The starting design was a 75-residue helical minibinder set against the FUZ/MON1/HPS1 first Longin domain-containing protein of a Candidatus Lokiarchaeota archaeon. All structures and effects on binding described here were computed predictions, not measurements.

Target sequence: MPVLEDLWVFTDHGTPVIDFSKKGSVDKSLLGCAISAIELFSQKVSGKKIKAFNVGNNKFSCIPCLDEKIILVIKSSSDTNDKTVRKIGKIISKIFEKMFTIGDIEKWNGDLSFFDEFKSKLDLYFRMGDL

Starting binder sequence: NISEEEFAEYLKEAEDKDFDPEVKKKLKKRLSNYKNKPRGFKIVQLLIESLKKKASLEEFLKLFEKAFGEKVEEN

Predicted complex (target, then binder):
């Protein structure tokens, strides 16, 4: 069973960039709202950040990218090792950071095709690994 | 969908004098973004309420997980 069941990538405002989820999974608009709410609450409540949250048997891990301009969200089973999930998240984050700068995200016009090469690289990782 | 009256109510809630200007701006933007997305709007309502009552991180997380889980399960 792959560790990574679903992956989403959002801006820090909750705008979806990538939706690598199975059909019938969590609605990306609802998830983006949820992530932006967690981000703002964490920002206001100093000292701690929410790194993950649970819904039933599912864990949603939040991995920051590009100085928190981008948030990766990984859905996994609640019994999956946190270190394994975060290691995978760091690998994905590094791929994204090699391809894009904060400036690229700030100038982005909302055209999702801008991220097609990144999506292709992720597809390769999924086919080649245990993700 | 969210009524104009409910939306206006939460715009007022977002103008709480205890919120700094950046938080007010971000809250209003999120309310606007989810005005036509009732499931997401309820999450923003929870955020505003939790900030106003100065909930702890642990308290917010518990309430958030419950609210998010309920909205995920809706038709």
């Amino acid at each position: 069973m792959p560790v990574l069941e679903d992956l989403w990538v959002f801006t820090d405002h909750g705008t979806p960039v990538i939706d690598f989820s199975k059909k019938g999974s969590v609605d990306k608009s609802l998830l983006g709202c949820a992530i932006s709410a967690i981000e703002l609450f964490s920002q206001k409540v100093s000292g701690k950040k929410i790194k993950a949250f649970n819904v039933g048997n599912n864990k949603f891990s939040c991995i920051p990218c590009l100085d928190e301009k981008i948030i990766l969200v990984i859905k996994s089973s609640s019994d999956t090792n946190d270190k394994t999930v975060r290691k995978i998240g760091k690998i994905i984050s590094k791929i994204f950071e090699k391809m894009f700068t904060i400036g690229d995200i700030e100038k982005w016009n909302g055209d999702l095709s801008f991220f097609d090469e990144f999506k292709s690289k992720l597809d390769l990782y999924f086919r080649m690994g245990d993700l | 969908n969210i009524s104009e009256e409910e939306f206006a109510e939460y715009l007022k809630e977002a103008e709480d004098k205890d919120f700094d200007p950046e938080v007010k701006k971000k809250l209003k933007k999120r309310l606007s973004n989810y005005k036509n997305k009732p499931r997401g709007f309820k999450i923003v309502q929870l955020l505003i309420e939790s900030l106003k009552k100065k909930a702890s991180l642990e308290e917010f997380l518990k309430l958030f997980e419950k609210a998010f889980g309920e909205k995920v399960e809706e038709n």

The binder lay along the target helix running from S29 to K44. From binder helix 2, K26, L27 and R30 covered target L40, with R30 also hydrogen bonding to the target S36 backbone, while Y34 met target C33. From helix 3, I43 touched target C33, and L47, S50 and L51 gathered around target F41. Helix 4 reached the neighboring strands: binder L57 and L61 met target I50, F60 and F64 rested on target I38, and F68 sat among target L30, L31, A34, F53, V55 and F60.

The first variant, V23->L, increased predicted affinity over the starting design. In binder helix 2, valine had only grazed target K44, whereas leucine packed against both target L40 and K44. Its extra reach probably let it cover the leucine and the aliphatic part of the lysine. Binder R30 also gained contact with target H13, and binder L57 with target S42. This variant became the current lead.

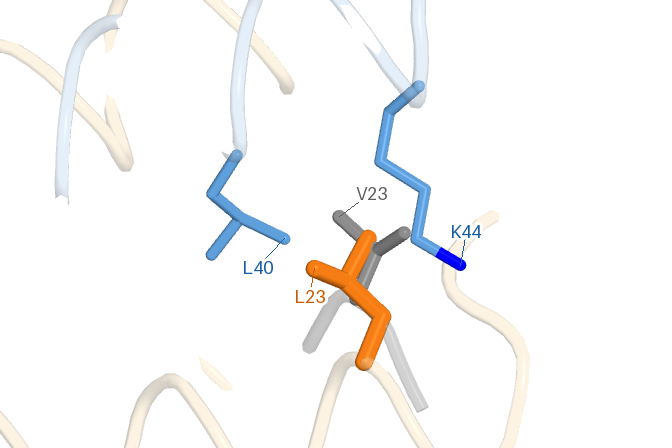
V23->L beside target L40 and K44, with the old side chain gray, the new one orange and target residues blue. Only one of the repeated predictions is pictured each time, with dashes for its possible hydrogen bonds; only those that persist from model to model count as bonds in the text.

F7->L + Y34->H + E65->I was a large predicted impairment. Binder position 7 had no steady target contact either way, and I65 only brushed target N54 and V55. Histidine at 34 kept the packing on target C33 but lacked tyrosine's hydrogen bond to the target G14 backbone. The binder's tail also lost the backbone hydrogen bonds that, in the current lead, joined E73 to target N54 and N75 to target A52. No single edit could be blamed.

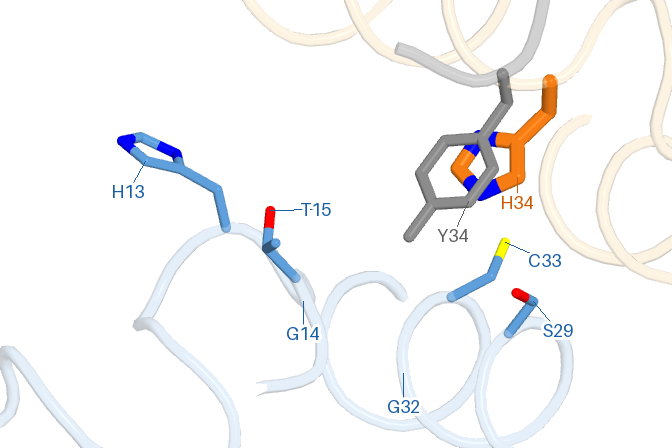
Y34->H with target H13, G14, T15, S29, G32 and C33.

Following L47->I + E73->N + N75->Q, modelled binding was sharply reduced. In binder helix 3, isoleucine still touched target A37 but no longer reached F41. Both tail positions lost their backbone bonds to the target strand. Since side chains do not make those bonds, the edits may have acted by changing how the tail lay, though the lost packing could equally have mattered.

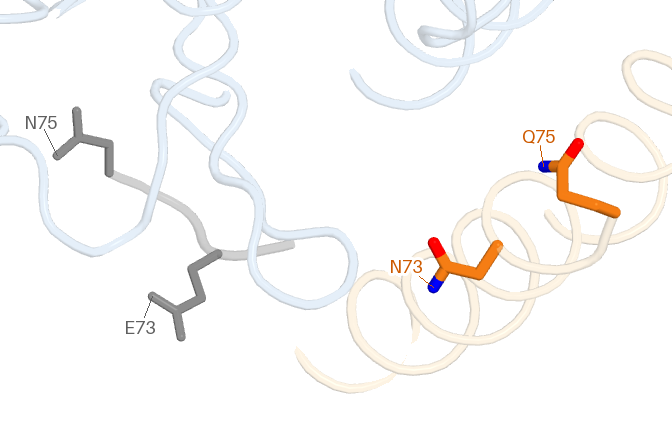
N75->Q and E73->N, with the old binder laid onto the new pose and no target residue close enough to draw.

Per the model, K37->V + I43->V + F60->L moved binding far below the current lead, and the binder could not be placed reliably. Its loop residue K37 had barely met target S29, but I43 had packed on target L30, C33 and A34, and binder F60 on target I38 and F41. Shrinking both hydrophobic side chains plausibly left too little against the target helix.

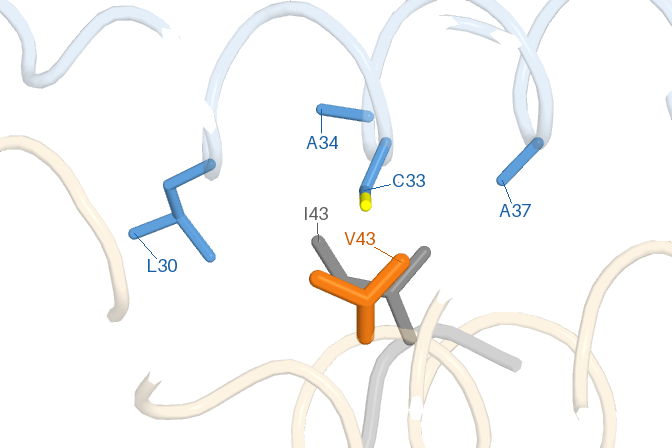
I43->V with target L30, C33, A34 and A37.

Under S50->Y + S56->I + E74->F, predicted binding was much worse, with no dependable pose. Binder S50 had rested against target F41, S56 had skimmed it, and E74 had formed a salt bridge with target K48. Crowding around that ring and loss of the charge pair were both possible causes.

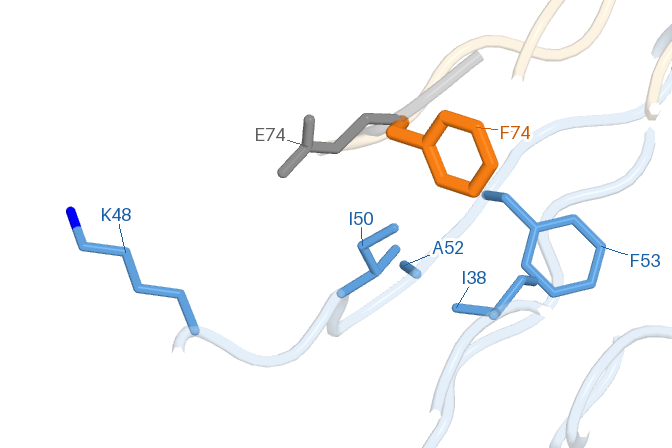
E74->F with target I38, K48, I50, A52 and F53.

Predicted affinity decreased with F7->L alone. Neither side chain, in binder helix 1, held a steady target contact, so the contacts did not explain the result. The phenylalanine may have supported the binder's own fold.

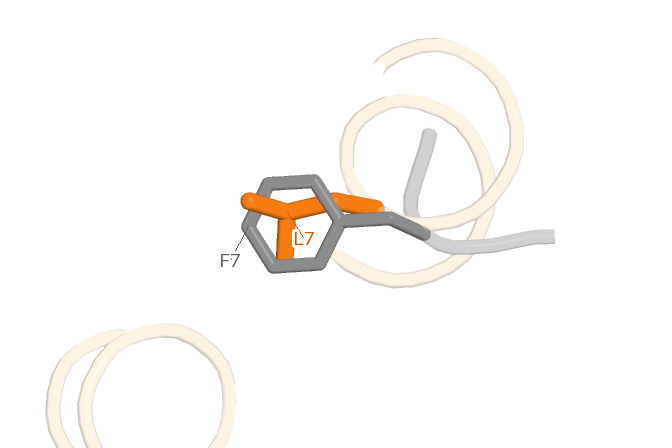
F7->L, with no target residue close enough to draw.

R30->K + S50->L + F64->V was computed to be a severe impairment and left the pose uncertain. Binder R30 had hydrogen bonded to target D12 and S36 while packing on target H13 and L40, a network that lysine's single amine would struggle to reproduce. The variant also added bulk beside target F41 and removed the ring over target A34, so the causes could not be separated.

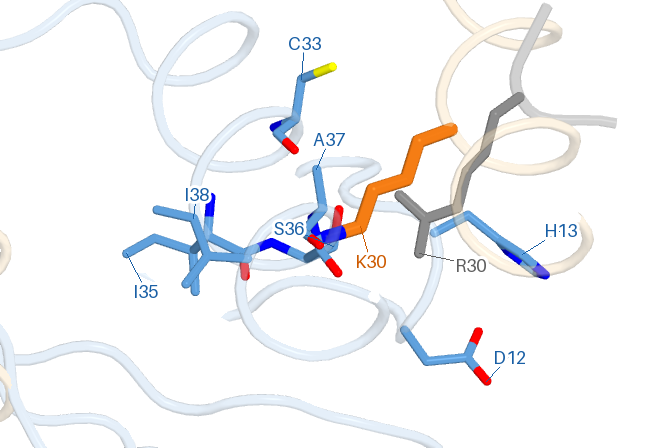
R30->K, laid onto the earlier design's pose, with target D12, H13, C33, S36 and A37.

Following N1->S, predicted binding was essentially unaltered. The binder's first residue made no steady target contact as either asparagine or serine, and the current lead was kept.

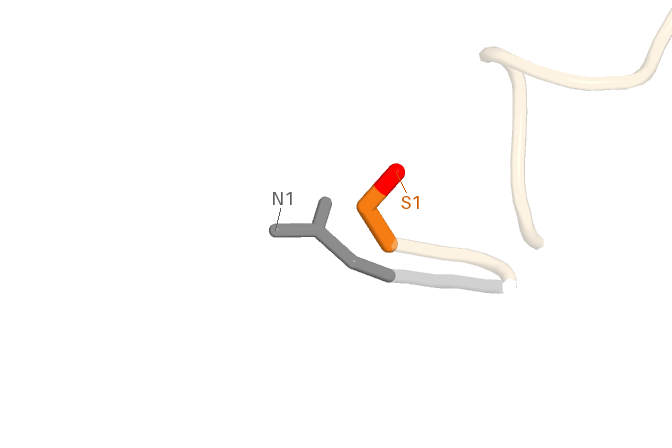
N1->S, with no target residue near enough to show.

The model moved binding downward after V72->M. Valine, in binder helix 4, had packed on target F53 and V55, while methionine reached target V26, V55 and F60 in a shifted pose. Binder R30 lost its contacts with target D12 and H13, and binder E73 its backbone bond to target N54. The longer side chain seemed to find new packing at the expense of existing contacts.

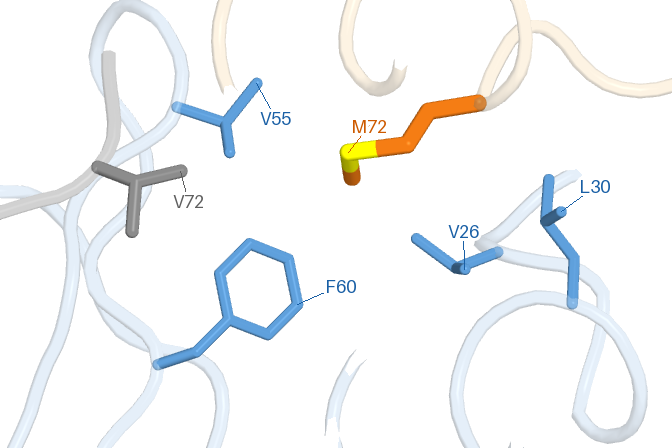
V72->M, with the old binder laid onto the new pose, beside target V26, L30, V55 and F60.

Under E73->Y, computed binding was worse. Tyrosine packed on target S25 and V26 instead of holding the backbone bond to target N54. The pose shifted, and binder N75 let go of target A52 and binder V72 of target F53. As in the variant carrying N73, the tail had left the strand, and the new aromatic contact apparently did not compensate.

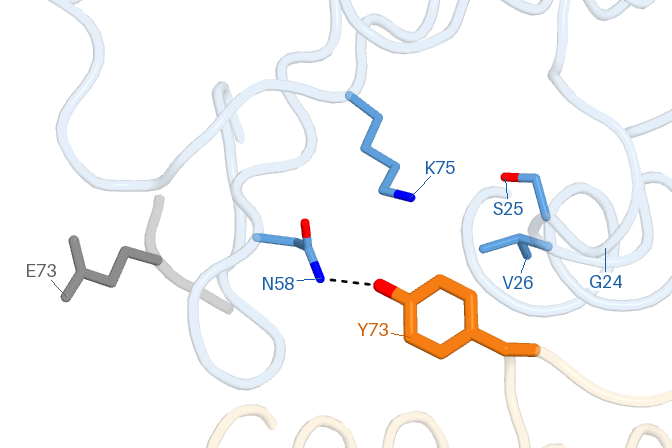
E73->Y, with the old binder laid onto the new pose, beside target G24, S25, V26, N58 and K75.

Predicted affinity fell steeply with R30->I + L47->I + K71->P, and no convincing pose emerged. Isoleucine could not supply the side-chain hydrogen bonds of binder R30, and I47 had missed target F41 in an earlier variant. Binder K71 had only skirted target N54, V55 and G56, but proline could have disrupted helix 4. Any of these might have contributed.

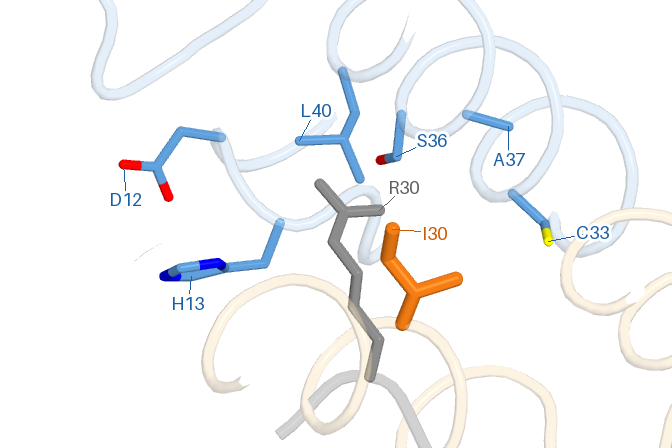
R30->I with target D12, H13, C33, S36, A37 and L40.

F60->T was a large predicted impairment by itself. The binder's phenylalanine had spanned target I38 and F41, and threonine retained only F41. Binder F64 slid from target A34 to A37, and the tail's bond to target N54 disappeared. A small, partly polar residue probably left this hydrophobic patch underfilled and let helix 4 settle differently.

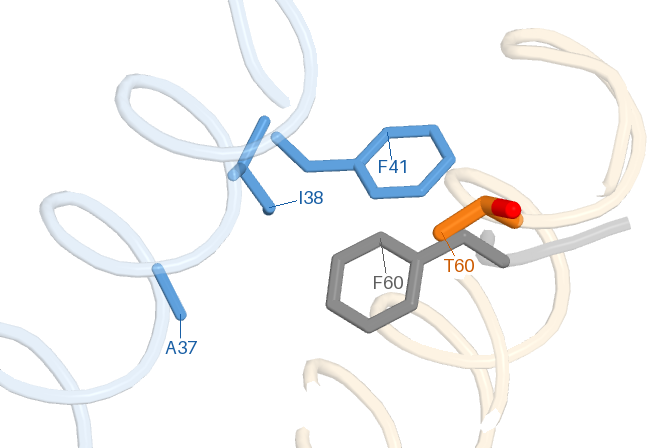
Binder F60->T with target A37, I38 and F41.

Following F64->G, modelled binding was greatly reduced and the binder found no reliable position. The ring had lain over target A34, whose small side chain leaves room for a large partner. Glycine both removed that packing and favors helices poorly, so the interface and binder helix 4 may each have suffered.

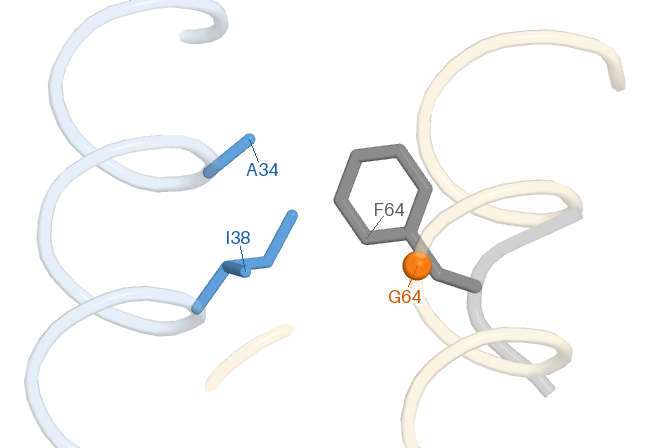
F64->G, laid onto the earlier design's pose, with target A34 and I38.

Per the model, L51->D + L57->K + F60->W sent binding far downward, without a trustworthy pose. All three binder residues had packed on target F41, with L57 also meeting target S42 and I50, and F60 meeting target I38. Two charges and a larger ring were probably a poor match for this largely nonpolar surface, although their separate costs were unknown.

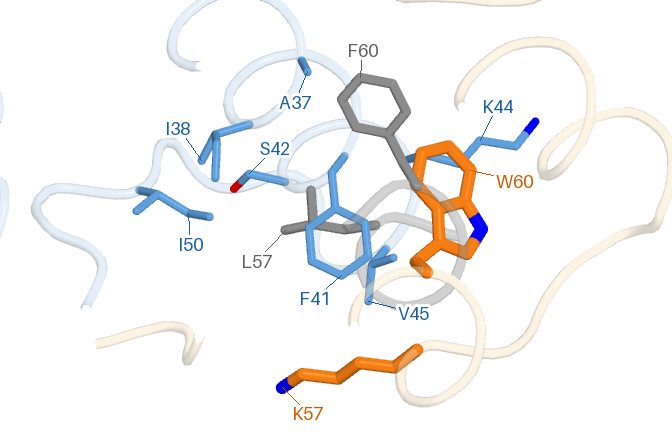
Binder F60->W and L57->K with target A37, I38, F41, S42, K44, V45 and I50.

Under L47->F, predicted binding was far worse, and the model could not settle on a pose. The binder's leucine had fitted against target A37 and F41, where a rigid ring was probably too bulky. Together with the variants carrying I47, this suggested that the site depended on shape as well as hydrophobicity.

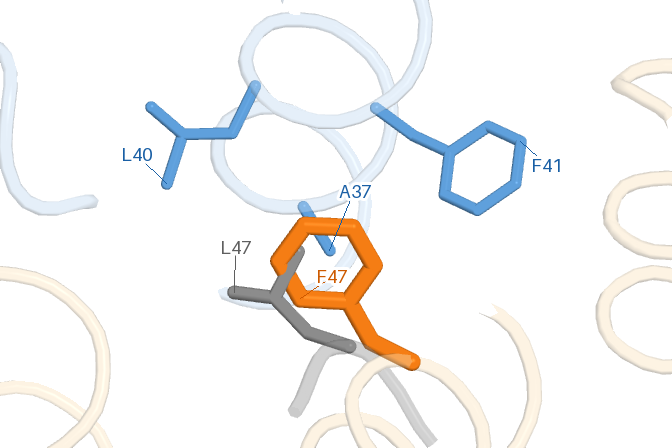
L47->F with target A37, L40 and F41.

Predicted affinity increased with N1->S + L57->V + K71->A. In binder helix 4, valine kept target I50 but gave up F41 and S42, while alanine packed on target L30 in place of lysine's glancing contacts. The pose shifted: binder F60 gained target I50, and binder F64 and E65 gained target F53, while binder K29 and R30 left target H13 and R30 lost its bond to target D12. The smaller side chains may have let helix 4 sit more snugly. N1->S had been neutral alone, which pointed to the other two edits without distinguishing them. All three were carried forward as the current lead.

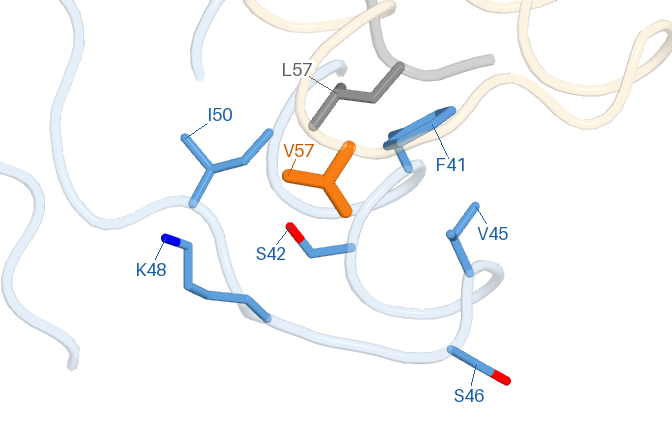
L57->V with target F41, S42, V45, S46, K48 and I50.

F68->V was a predicted impairment relative to this new lead. The binder's ring had filled a pocket lined by target V26, L30, L31, A34, F53, V55 and F60, and valine reached only V55. Binder L61 gained target I50, but this apparently could not offset the emptied pocket.

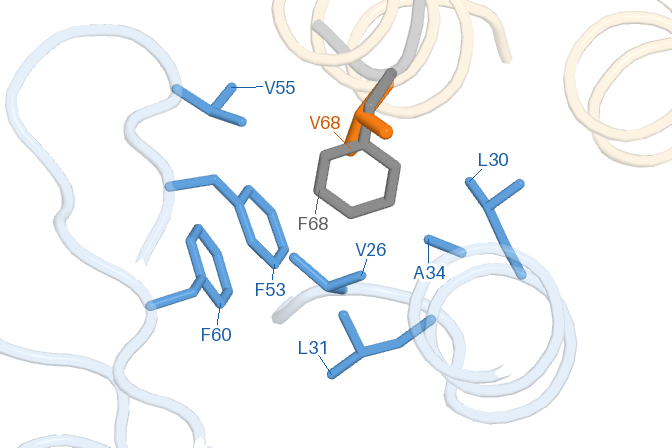
F68->V with target V26, L30, L31, A34, F53, V55 and F60.

Following Y34->H + I43->L + F68->V, computed binding was strongly reduced. Binder V68 again touched only target V55. H34 kept target C33, while L43 kept target A34 and exchanged C33 for L30. The drop exceeded that of F68->V alone, suggesting a further cost from one or both added edits, which these modest contact changes did not clearly explain.

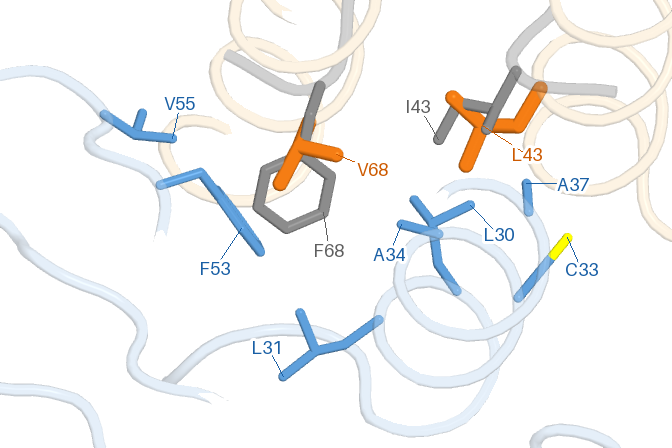
F68->V and I43->L with target L30, L31, C33, A34, A37, F53 and V55.

The model placed binding below the current lead after L61->F. Leucine, in binder helix 4, had only brushed target I50, A52 and F53, whereas phenylalanine packed on target I38, I50 and F53. However, binder V57 and F60 both lost target I50, with V57 moving to target V45. The ring appeared to gain its contacts by displacing its neighbors.

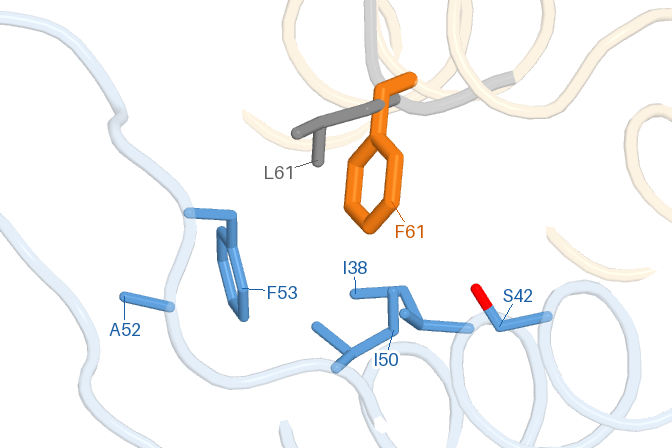
L61->F with target I38, S42, I50, A52 and F53.

The best design overall therefore carried N1->S + V23->L + L57->V + K71->A. It had a confidently modelled interface and was predicted to bind far better than the starting design.

Final binder sequence: SISEEEFAEYLKEAEDKDFDPELKKKLKKRLSNYKNKPRGFKIVQLLIESLKKKASVEEFLKLFEKAFGEAVEEN

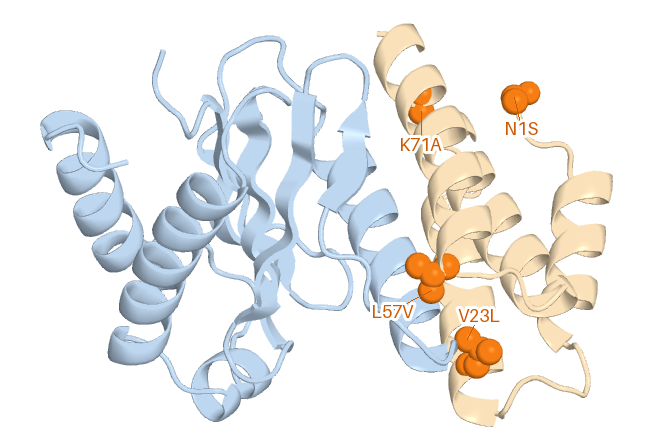
The final complex, with the target pale blue, the binder pale orange and side chains that differ from the start shown as orange spheres.

On this target, the predictions favored closely fitted hydrophobic packing along the exposed helix and its neighboring strands. Phenylalanine suited binder position 60 over target I38 and F41, position 64 over target A34, and position 68 in the pocket between target L30 and F53. Leucine suited binder position 47 against target A37 and F41, and position 23 against target L40 and K44. Small side chains at binder positions 57 and 71, near target I50 and L30, were favored as a pair. Binder R30, which hydrogen bonded to target S36, and Y34 and I43 at target C33 also seemed worth keeping, though they were only changed alongside other edits.

The predictions disfavored shrinking the three interface phenylalanines, adding bulk at binder positions 47, 61, 72 or 73, and replacing binder F7 with leucine despite its lack of target contact. Charges beside target F41 also looked unfavorable, on the weaker evidence of a combined variant. Extra contacts from one larger side chain did not improve predicted binding when they came with the loss of neighboring ones.